Side-chain swaps in a nanobody directed at an archaeal RelE/ParE family toxin

The surface covered by the nanobody comprised a strand near the target's N terminus and the helices that follow it, a mixture of hydrophobic and charged side chains. The target was an archaeal RelE/ParE family toxin from a type II toxin-antitoxin system.

Target sequence: MNYEVHLSSNAYSFLKRLEKGYRTRIIGKLEMLSREPYMKDVKKIAGRKESLFRVRVGPYRILYEVLEEKKVILVIKIDKRSRVYR

Starting nanobody (VHH, 124 residues): QVQLVESGGGLVQAGGSLRLSCAASRRADGLLTMAWFRQAPGKEREFVAKILWEIGSTTYGDSVKGRFTISRDNAEYLVYLQMDSLKPEDTAVYYCAADRALLFNDRPESYQYWGQGTQVTVSS

Modelled complex:
């Protein structure tokens, strides 16, 4: 029952530039989300669509949307916490 | 669009080794998951191994752990399957598969692109 994880071009480019340690940690978090996209340590984005969430990995935040009909997680942006919403 | 071409199949004695290669024709297409599956006569396709292309993270099916190794050559967009300690039950058509999503499951239905397969036969 895993969700497929798709990366926006922005998120993909960011992930490629990260040093290996954080890249591995972010992929591990995405794997956990693929099984439980609504797990306890994620936060729903206030004032946004019901399907928009964020989760932390060290100094980084992952902004993602859950497309429940297709069982897809769309990773919209990965950046340092102060930059994810820009 | 994406074309996958397997090579390296053949006949080998039990206990022997074989290396399969998979070449992807479109390195710029952002393939994120590449995998090997196999299908023995009368059976469903079985997950063998996968690699998350950009990261290098690998996963193996239980029946091949410790005997098979998936690897990649990023410069040539090649994925390899090194098969050691081969057994007659490894006899199958081996397929290379790929997808543009990160796939954290072992289901062949999740993969969009497939090669035509290469036969591996292990004699006792």
């Amino acid at each position: 029952m895993n969700y497929e994880v798709h990366l926006s071009s922005n998120a993909y480019s960011f992930l490629k530039r990260l040093e290996k340690g954080y890249r591995t940690r972010i992929i591990g978090k995405l794997e956990m989300l693929s099984r439980e996209p609504y797990m306890k340590d994620v936060k729903k984005i206030a004032g946004r669509k019901e399907s928009l969430f964020r989760v932390r990995v060290g100094p980084y935040r992952i902004l993602y949307e859950v497309l429940e009909e297709k069982k897809v997680i769309l990773v919209i942006k990965i950046d340092k916490r102060s930059r994810v919403y820009r | 669009q994406v074309q996958l071409v397997e090579s390296g199949g053949g006949l080998v004695q039990a206990g022997g080794s074989l290396r399969l290669s998979c070449a992807a024709s479109r390195r710029a297409d952002g393939l994120l998951t590449m995998a090997w599956f196999r299908q023995a006569p009368g059976k469903e396709r079985e997950f063998v191994a996968k690699i998350l292309w950009e990261i290098g993270s690998t996963t193996y099916g239980d029946s091949v752990k410790g005997r098979f190794t998936i690897s990649r050559d990023n410069a040539e967009y090649l994925v390899y399957l090194q098969m050691d300690s081969l057994k007659p039950e490894d006899t199958a058509v081996y397929y290379c598969a790929a997808d543009r999503a990160l796939l954290f499951n072992d289901r062949p239905e999740s993969y969009q692109y497939w090669g035509q397969g290469t036969q591996v036969t292990v004699s006792s």

Residues were numbered sequentially along each chain, without an antibody scheme. All structures and binding effects were computed, and would need confirming by experiment.

In the starting model, binder Leu32 in CDR1 lay against target Leu7 and Tyr12. In CDR2, Glu54 hydrogen-bonded to target Tyr12, and Ile55 met target Arg23 and Ile27. In CDR3, Ala101, Leu102 and Leu103 followed the target strand at His6, Val5 and Glu4, while Phe104 contacted target Val5, Leu30, Glu31 and Ser34. Each trial modified the best design so far, termed the baseline, and was compared with it.

In trial 1, p.Glu54Trp, p.Ala101Gln and p.Phe104Asn appeared in the model to leave the binder far worse at binding the target. The variant could not be placed reliably, so its contacts were unknown. The swaps removed both the glutamate that bonded to target Tyr12 and the ring that covered target Val5 and Leu30, but their effects could not be separated.

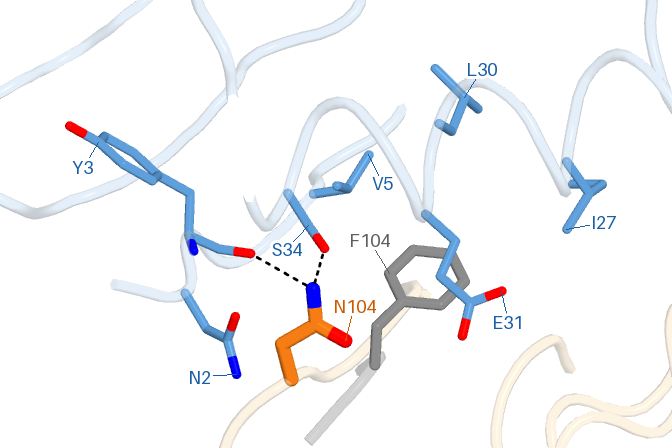
The p.Phe104Asn swap is shown near target Val5, Leu30, Glu31 and Ser34, with the old side chain gray, the new one orange and target residues blue. In every panel, a dashed line is a polar contact in that particular model; the text goes by what most predictions agree on, which may be fewer bonds.

For p.Ile55Val, p.Leu102Ser and p.Ser110Gly in trial 2, predicted binding was lower. No dependable structure of the complex emerged. Valine offered less hydrophobic surface to target Ile27, and serine less to target Val5, either of which may have contributed. Binder Ser110 in CDR3 had only grazed target Glu4.

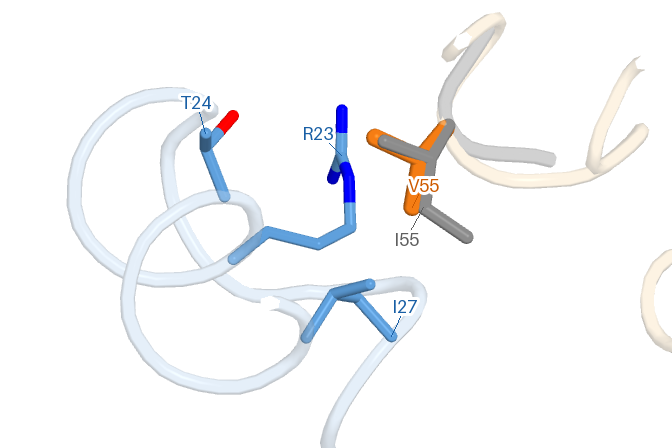
The p.Ile55Val swap is overlaid on the earlier pose beside target Arg23, Thr24 and Ile27.

In trial 3, the variant with p.Leu32Tyr, p.Glu54Gly and p.Leu103Asp was predicted to bind far less tightly than the baseline. Its position on the target was uncertain. Possible causes included crowding at target Leu7 and Tyr12, loss of the hydrogen bond to Tyr12, and a negative charge placed beside target Glu4.

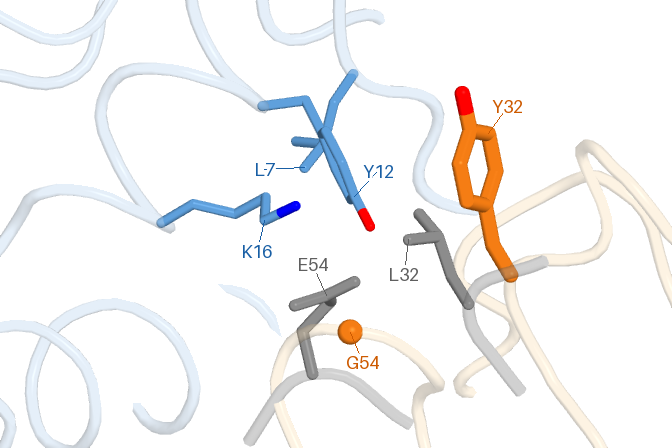
The p.Leu32Tyr and p.Glu54Gly swaps are shown with target Leu7, Tyr12 and Lys16.

When p.Ser57Arg, p.Leu102Phe and p.Arg107Asn were introduced in trial 4, the modelled complex was much tighter. In CDR2, Ser57 had made no lasting contact, whereas Arg57 formed a salt bridge with target Glu31. Binder Phe102 kept the leucine's backbone hydrogen bond and packing with target Val5, and also reached Leu7, Leu15, Ile27 and Leu30. Position 107 in CDR3 had no steady partner before or after. Charge pairing and added hydrophobic contact were both plausible sources of the gain, though neither was isolated. All three swaps entered the baseline.

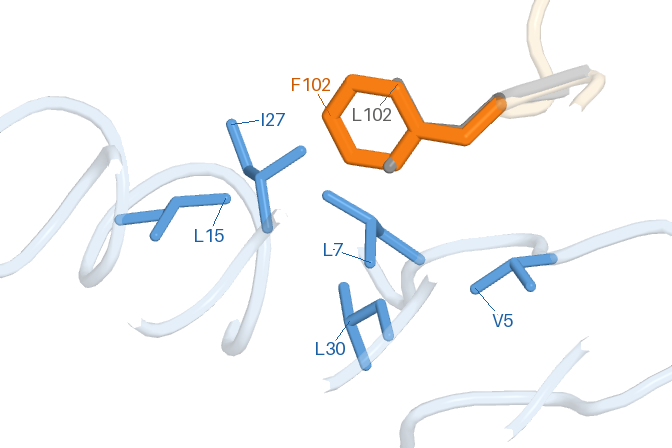
The p.Leu102Phe swap is shown among target Val5, Leu7, Leu15, Ile27 and Leu30.

In trial 5, the model indicated that p.Glu54Leu left the binder better at binding the target. Binder Glu54 had by then formed a salt bridge with target Arg23. Leucine instead rested against target Tyr12 and Leu15 and made a backbone hydrogen bond to Arg23, while binder Phe102 lost contact with Leu15. This part of the helical face apparently suited an aliphatic side chain better than a charged one, even at the cost of a salt bridge. The swap was retained.

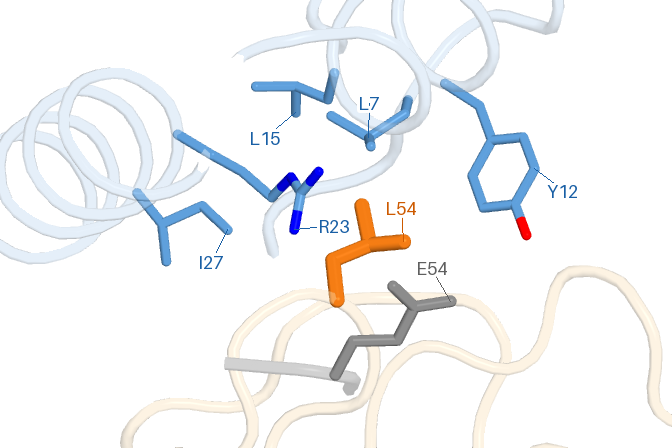
The p.Glu54Leu swap is shown with target Tyr12, Leu15, Arg23 and Ile27.

For p.Leu103Phe in trial 6, computed binding was much lower, and the swap was dropped. Both side chains lay against target Glu4. Elsewhere, binder Asp29 gained a salt bridge with target Lys16, binder Gly30 gained a backbone hydrogen bond to target Tyr12, and binder Asp99 was no longer close to the like charge of Glu4. These seemingly favorable changes did not explain the result.

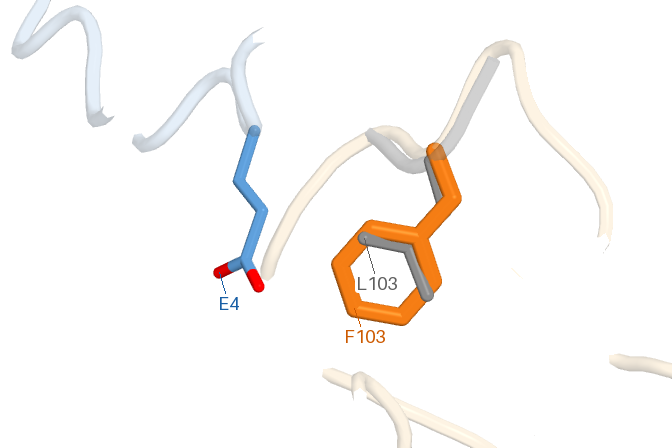
The p.Leu103Phe swap is shown beside target Glu4.

The p.Phe104Ser variant of trial 7 was predicted to bind far less tightly than the baseline. Phenylalanine had covered target Val5, Ile27, Leu30, Glu31 and Ser34, whereas serine merely brushed Glu4. Other contacts rearranged, with binder Leu32 leaving target Leu7 and binder Leu52 meeting target Ile27. A small polar group presumably could not replace the ring on this partly hydrophobic patch, and Phe104 stayed.

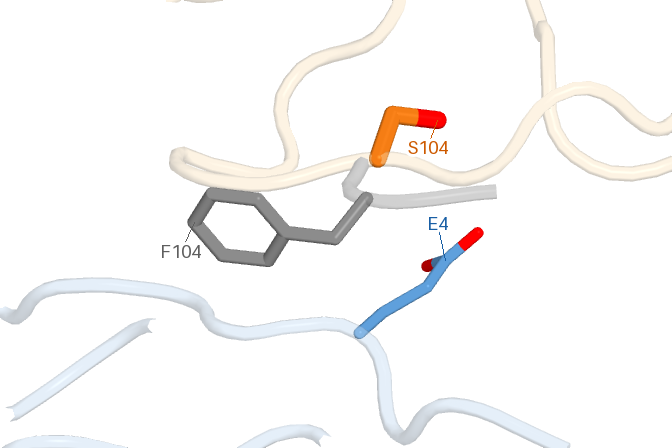
The p.Phe104Ser swap is shown near target Glu4, with the old binder superimposed on the new pose.

When trial 8 introduced p.Gly30Met, p.Leu52Gln and p.Leu103Arg, the predicted complex was much weaker. In CDR1, Met30 contacted target Ser9 and Tyr12, where glycine had only skimmed Tyr12, and binder Arg103 added a salt bridge with target Glu4. In CDR2, Gln52 lost the leucine's marginal contact with target Ile27, and in CDR3 Asn105 parted from target Asn2. These modest losses did not readily explain so large a decline, and the added contacts did not prevent it.

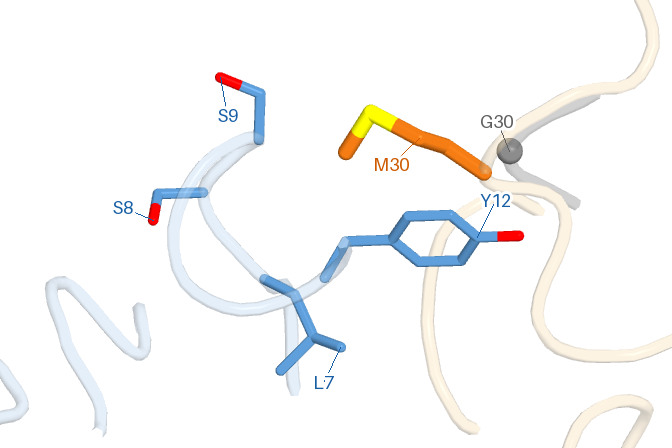
The p.Gly30Met swap is shown with target Leu7, Ser8, Ser9 and Tyr12.

In trial 9, p.Leu52Asp, p.Leu54Tyr and p.Phe104His appeared to leave the modelled binder far worse at binding. No reliable binding arrangement was obtained. Each swap put a more polar group where the baseline faced hydrophobic target residues, including Leu15, Ile27 and Leu30, which may have made burial less favorable.

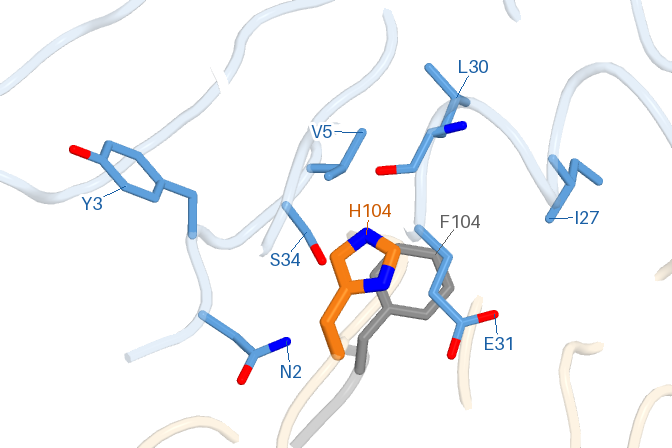
The p.Phe104His swap is overlaid on the earlier pose near target Val5, Ile27, Leu30, Glu31 and Ser34.

For p.Asp99Ser, p.Phe102Leu and p.Ser110Gly in trial 10, predicted binding was higher. In CDR3, Ser99 made no steady contact but removed a negative charge from beside target Glu4, plausibly relieving repulsion. Binder Leu102 kept the backbone bond and packing at target Val5 while giving up the ring's wider reach, and Gly110, like serine, hardly met Glu4. In CDR1, Asp29 gained packing with target Tyr12 and a salt bridge with Lys16, and Gly30 gained a backbone hydrogen bond to Tyr12. The swaps entered the baseline together, suggesting that a ring at position 102 was dispensable.

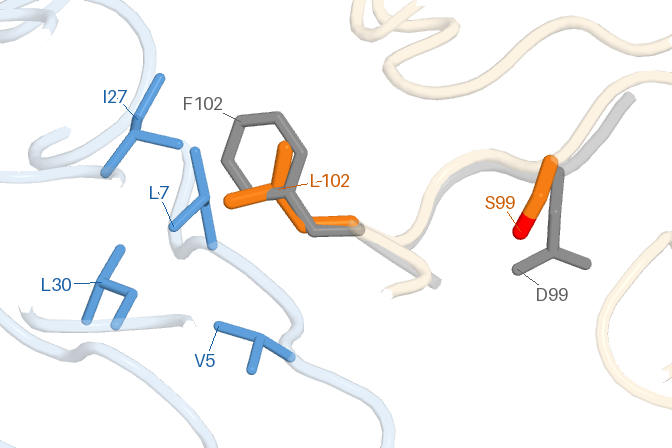
The p.Phe102Leu and p.Asp99Ser swaps are shown with target Val5, Leu7, Ile27 and Leu30.

In trial 11, the variant with p.Asp29Glu, p.Leu54Glu and p.Asn105Thr was computed to bind less tightly than the baseline. Binder positions 29 and 105 kept their contacts. Glu54 retained the backbone bond to target Arg23 but lay against Lys16 instead of Tyr12, Leu15 and Ile27. That loss of hydrophobic contact agreed with trial 5, although the other swaps may have contributed.

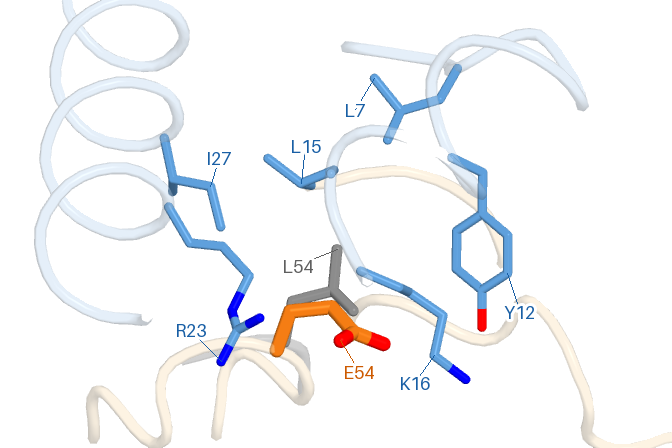
The p.Leu54Glu swap is shown with target Tyr12, Leu15, Lys16, Arg23 and Ile27.

When p.Leu103Ile was introduced in trial 12, the modelled complex was about as tight as before. Isoleucine rested against target Glu4 as leucine had, consistent with their similar size and aliphatic character. The baseline kept leucine.

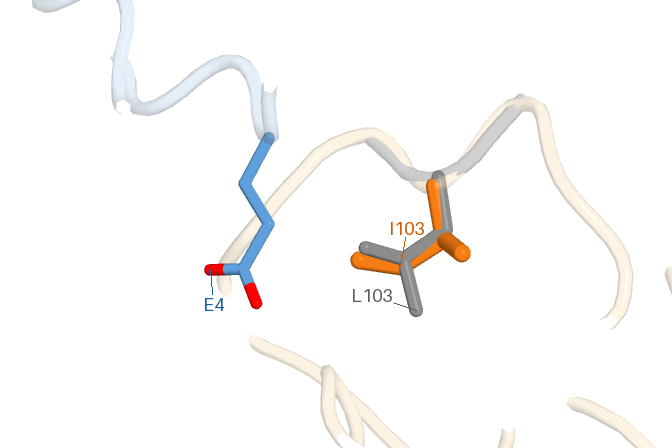
The p.Leu103Ile swap is shown next to target Glu4.

In trial 13, the model suggested that p.Asp29Gly, p.Leu32Arg and p.Leu102Ile left the binder worse at binding. Binder Gly29 lost the hydrogen bond to target Tyr12 and the salt bridge with Lys16, and Arg32 kept contact with Tyr12 but not target Leu7. Binder Ile102 preserved the Val5 contacts and reached Leu7. Binder Gly30 also lost its bond to Tyr12, and Leu54 its contacts with target Leu15 and Arg23. Loosening along the helical face probably outweighed the added packing.

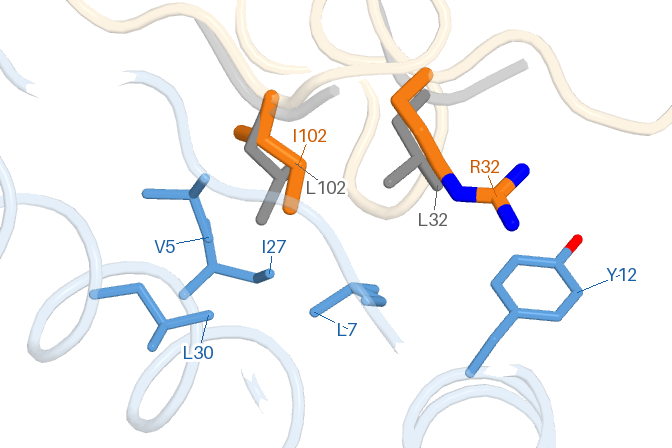
The p.Leu102Ile and p.Leu32Arg swaps are shown with target Val5, Leu7 and Tyr12.

For p.Leu103Asp in trial 14, computed binding was lower. Unlike leucine, aspartate held no steady contact with target Glu4, as might be expected of two acidic side chains. Binder Phe104 and Asn105 gained contacts with target Asn2, but Phe104 left target Leu30 and binder Asp29 lost its packing against target Tyr12.

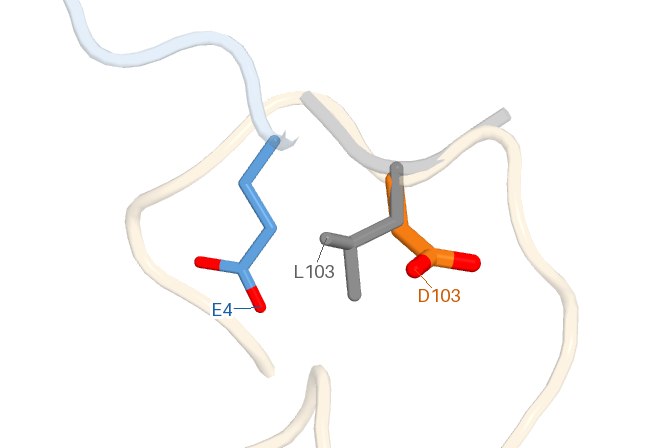
The p.Leu103Asp swap is shown with target Glu4.

In trial 15, the variant with p.Asn107Arg, p.Pro108Asn and p.Glu109Asp was predicted to bind about as tightly as the baseline, and was not adopted. CDR3 positions 107 and 108 had no lasting target contact in either design. Binder Asp109 brought its charge near target Glu4, which Glu109 had scarcely touched, without an evident net cost.

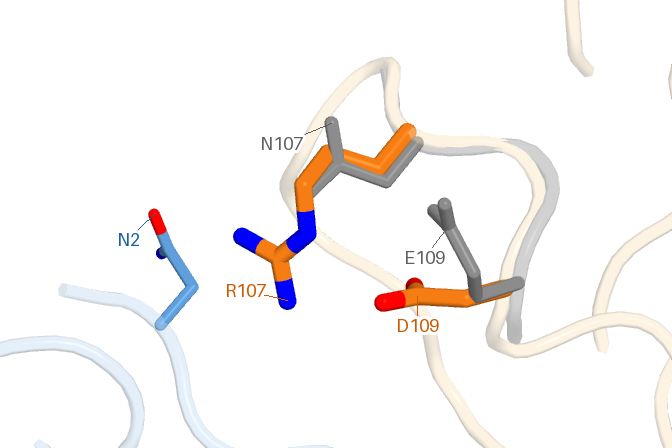
The p.Glu109Asp and p.Asn107Arg swaps are shown with target Asn2.

When p.Ile55Leu, p.Leu103Phe and p.Asn105Thr were introduced in trial 16, the predicted complex was much weaker. Binder Leu55 still covered target Arg23, Thr24 and Ile27 but lost the backbone hydrogen bond to Lys20. Positions 103 and 105 kept their partners. Binder Leu54 gained contact with target Lys16, while Asp29 lost its interactions with both Tyr12 and Lys16. Phe103 alone had been strongly unfavorable in trial 6, making it a likely contributor.

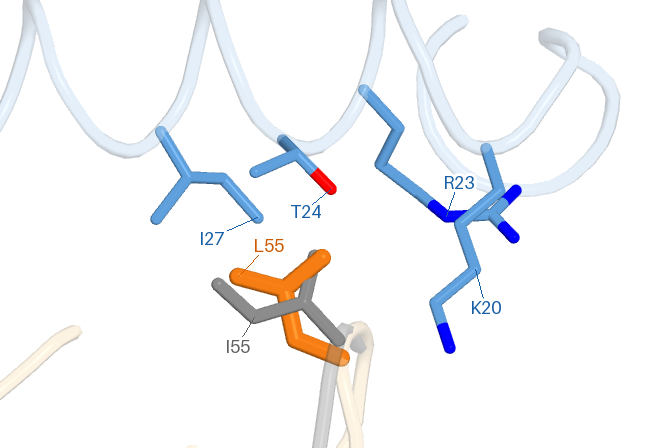
The p.Ile55Leu swap is shown with target Lys20, Arg23, Thr24 and Ile27.

The best design overall came from trial 10, with a confidently modelled interface and far better predicted binding than the start. It carried p.Glu54Leu, p.Ser57Arg, p.Asp99Ser, p.Arg107Asn and p.Ser110Gly, with position 102 restored to leucine.

Final sequence: QVQLVESGGGLVQAGGSLRLSCAASRRADGLLTMAWFRQAPGKEREFVAKILWLIGRTTYGDSVKGRFTISRDNAEYLVYLQMDSLKPEDTAVYYCAASRALLFNDNPEGYQYWGQGTQVTVSS

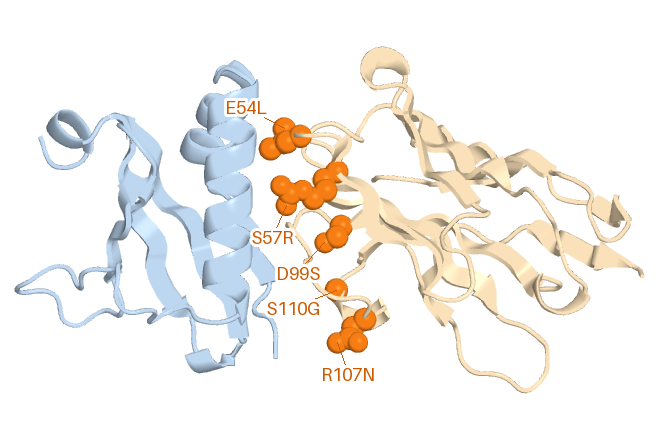
The final complex is shown with the target pale blue, the binder pale orange and side chains that differ from the start as orange spheres.

The predictions favored a binder with a hydrophobic center: Phe104 over target Val5, Ile27 and Leu30, Leu54 against target Tyr12, Leu15 and Ile27, and leucine or isoleucine at position 103 beside target Glu4. Single swaps supported each of these preferences. Binder Leu32, Ile55 and Leu102 completed the packing, with position 102 pairing its backbone with target Val5 as either leucine or phenylalanine. Around this center, binder Arg57 and Asp29 complemented the charges of target Glu31 and Lys16, and a neutral residue at position 99 avoided a like charge near Glu4, although these features were tested only in combination. The predictions disfavored a small polar residue at position 104, glutamate at position 54, and phenylalanine or aspartate at position 103.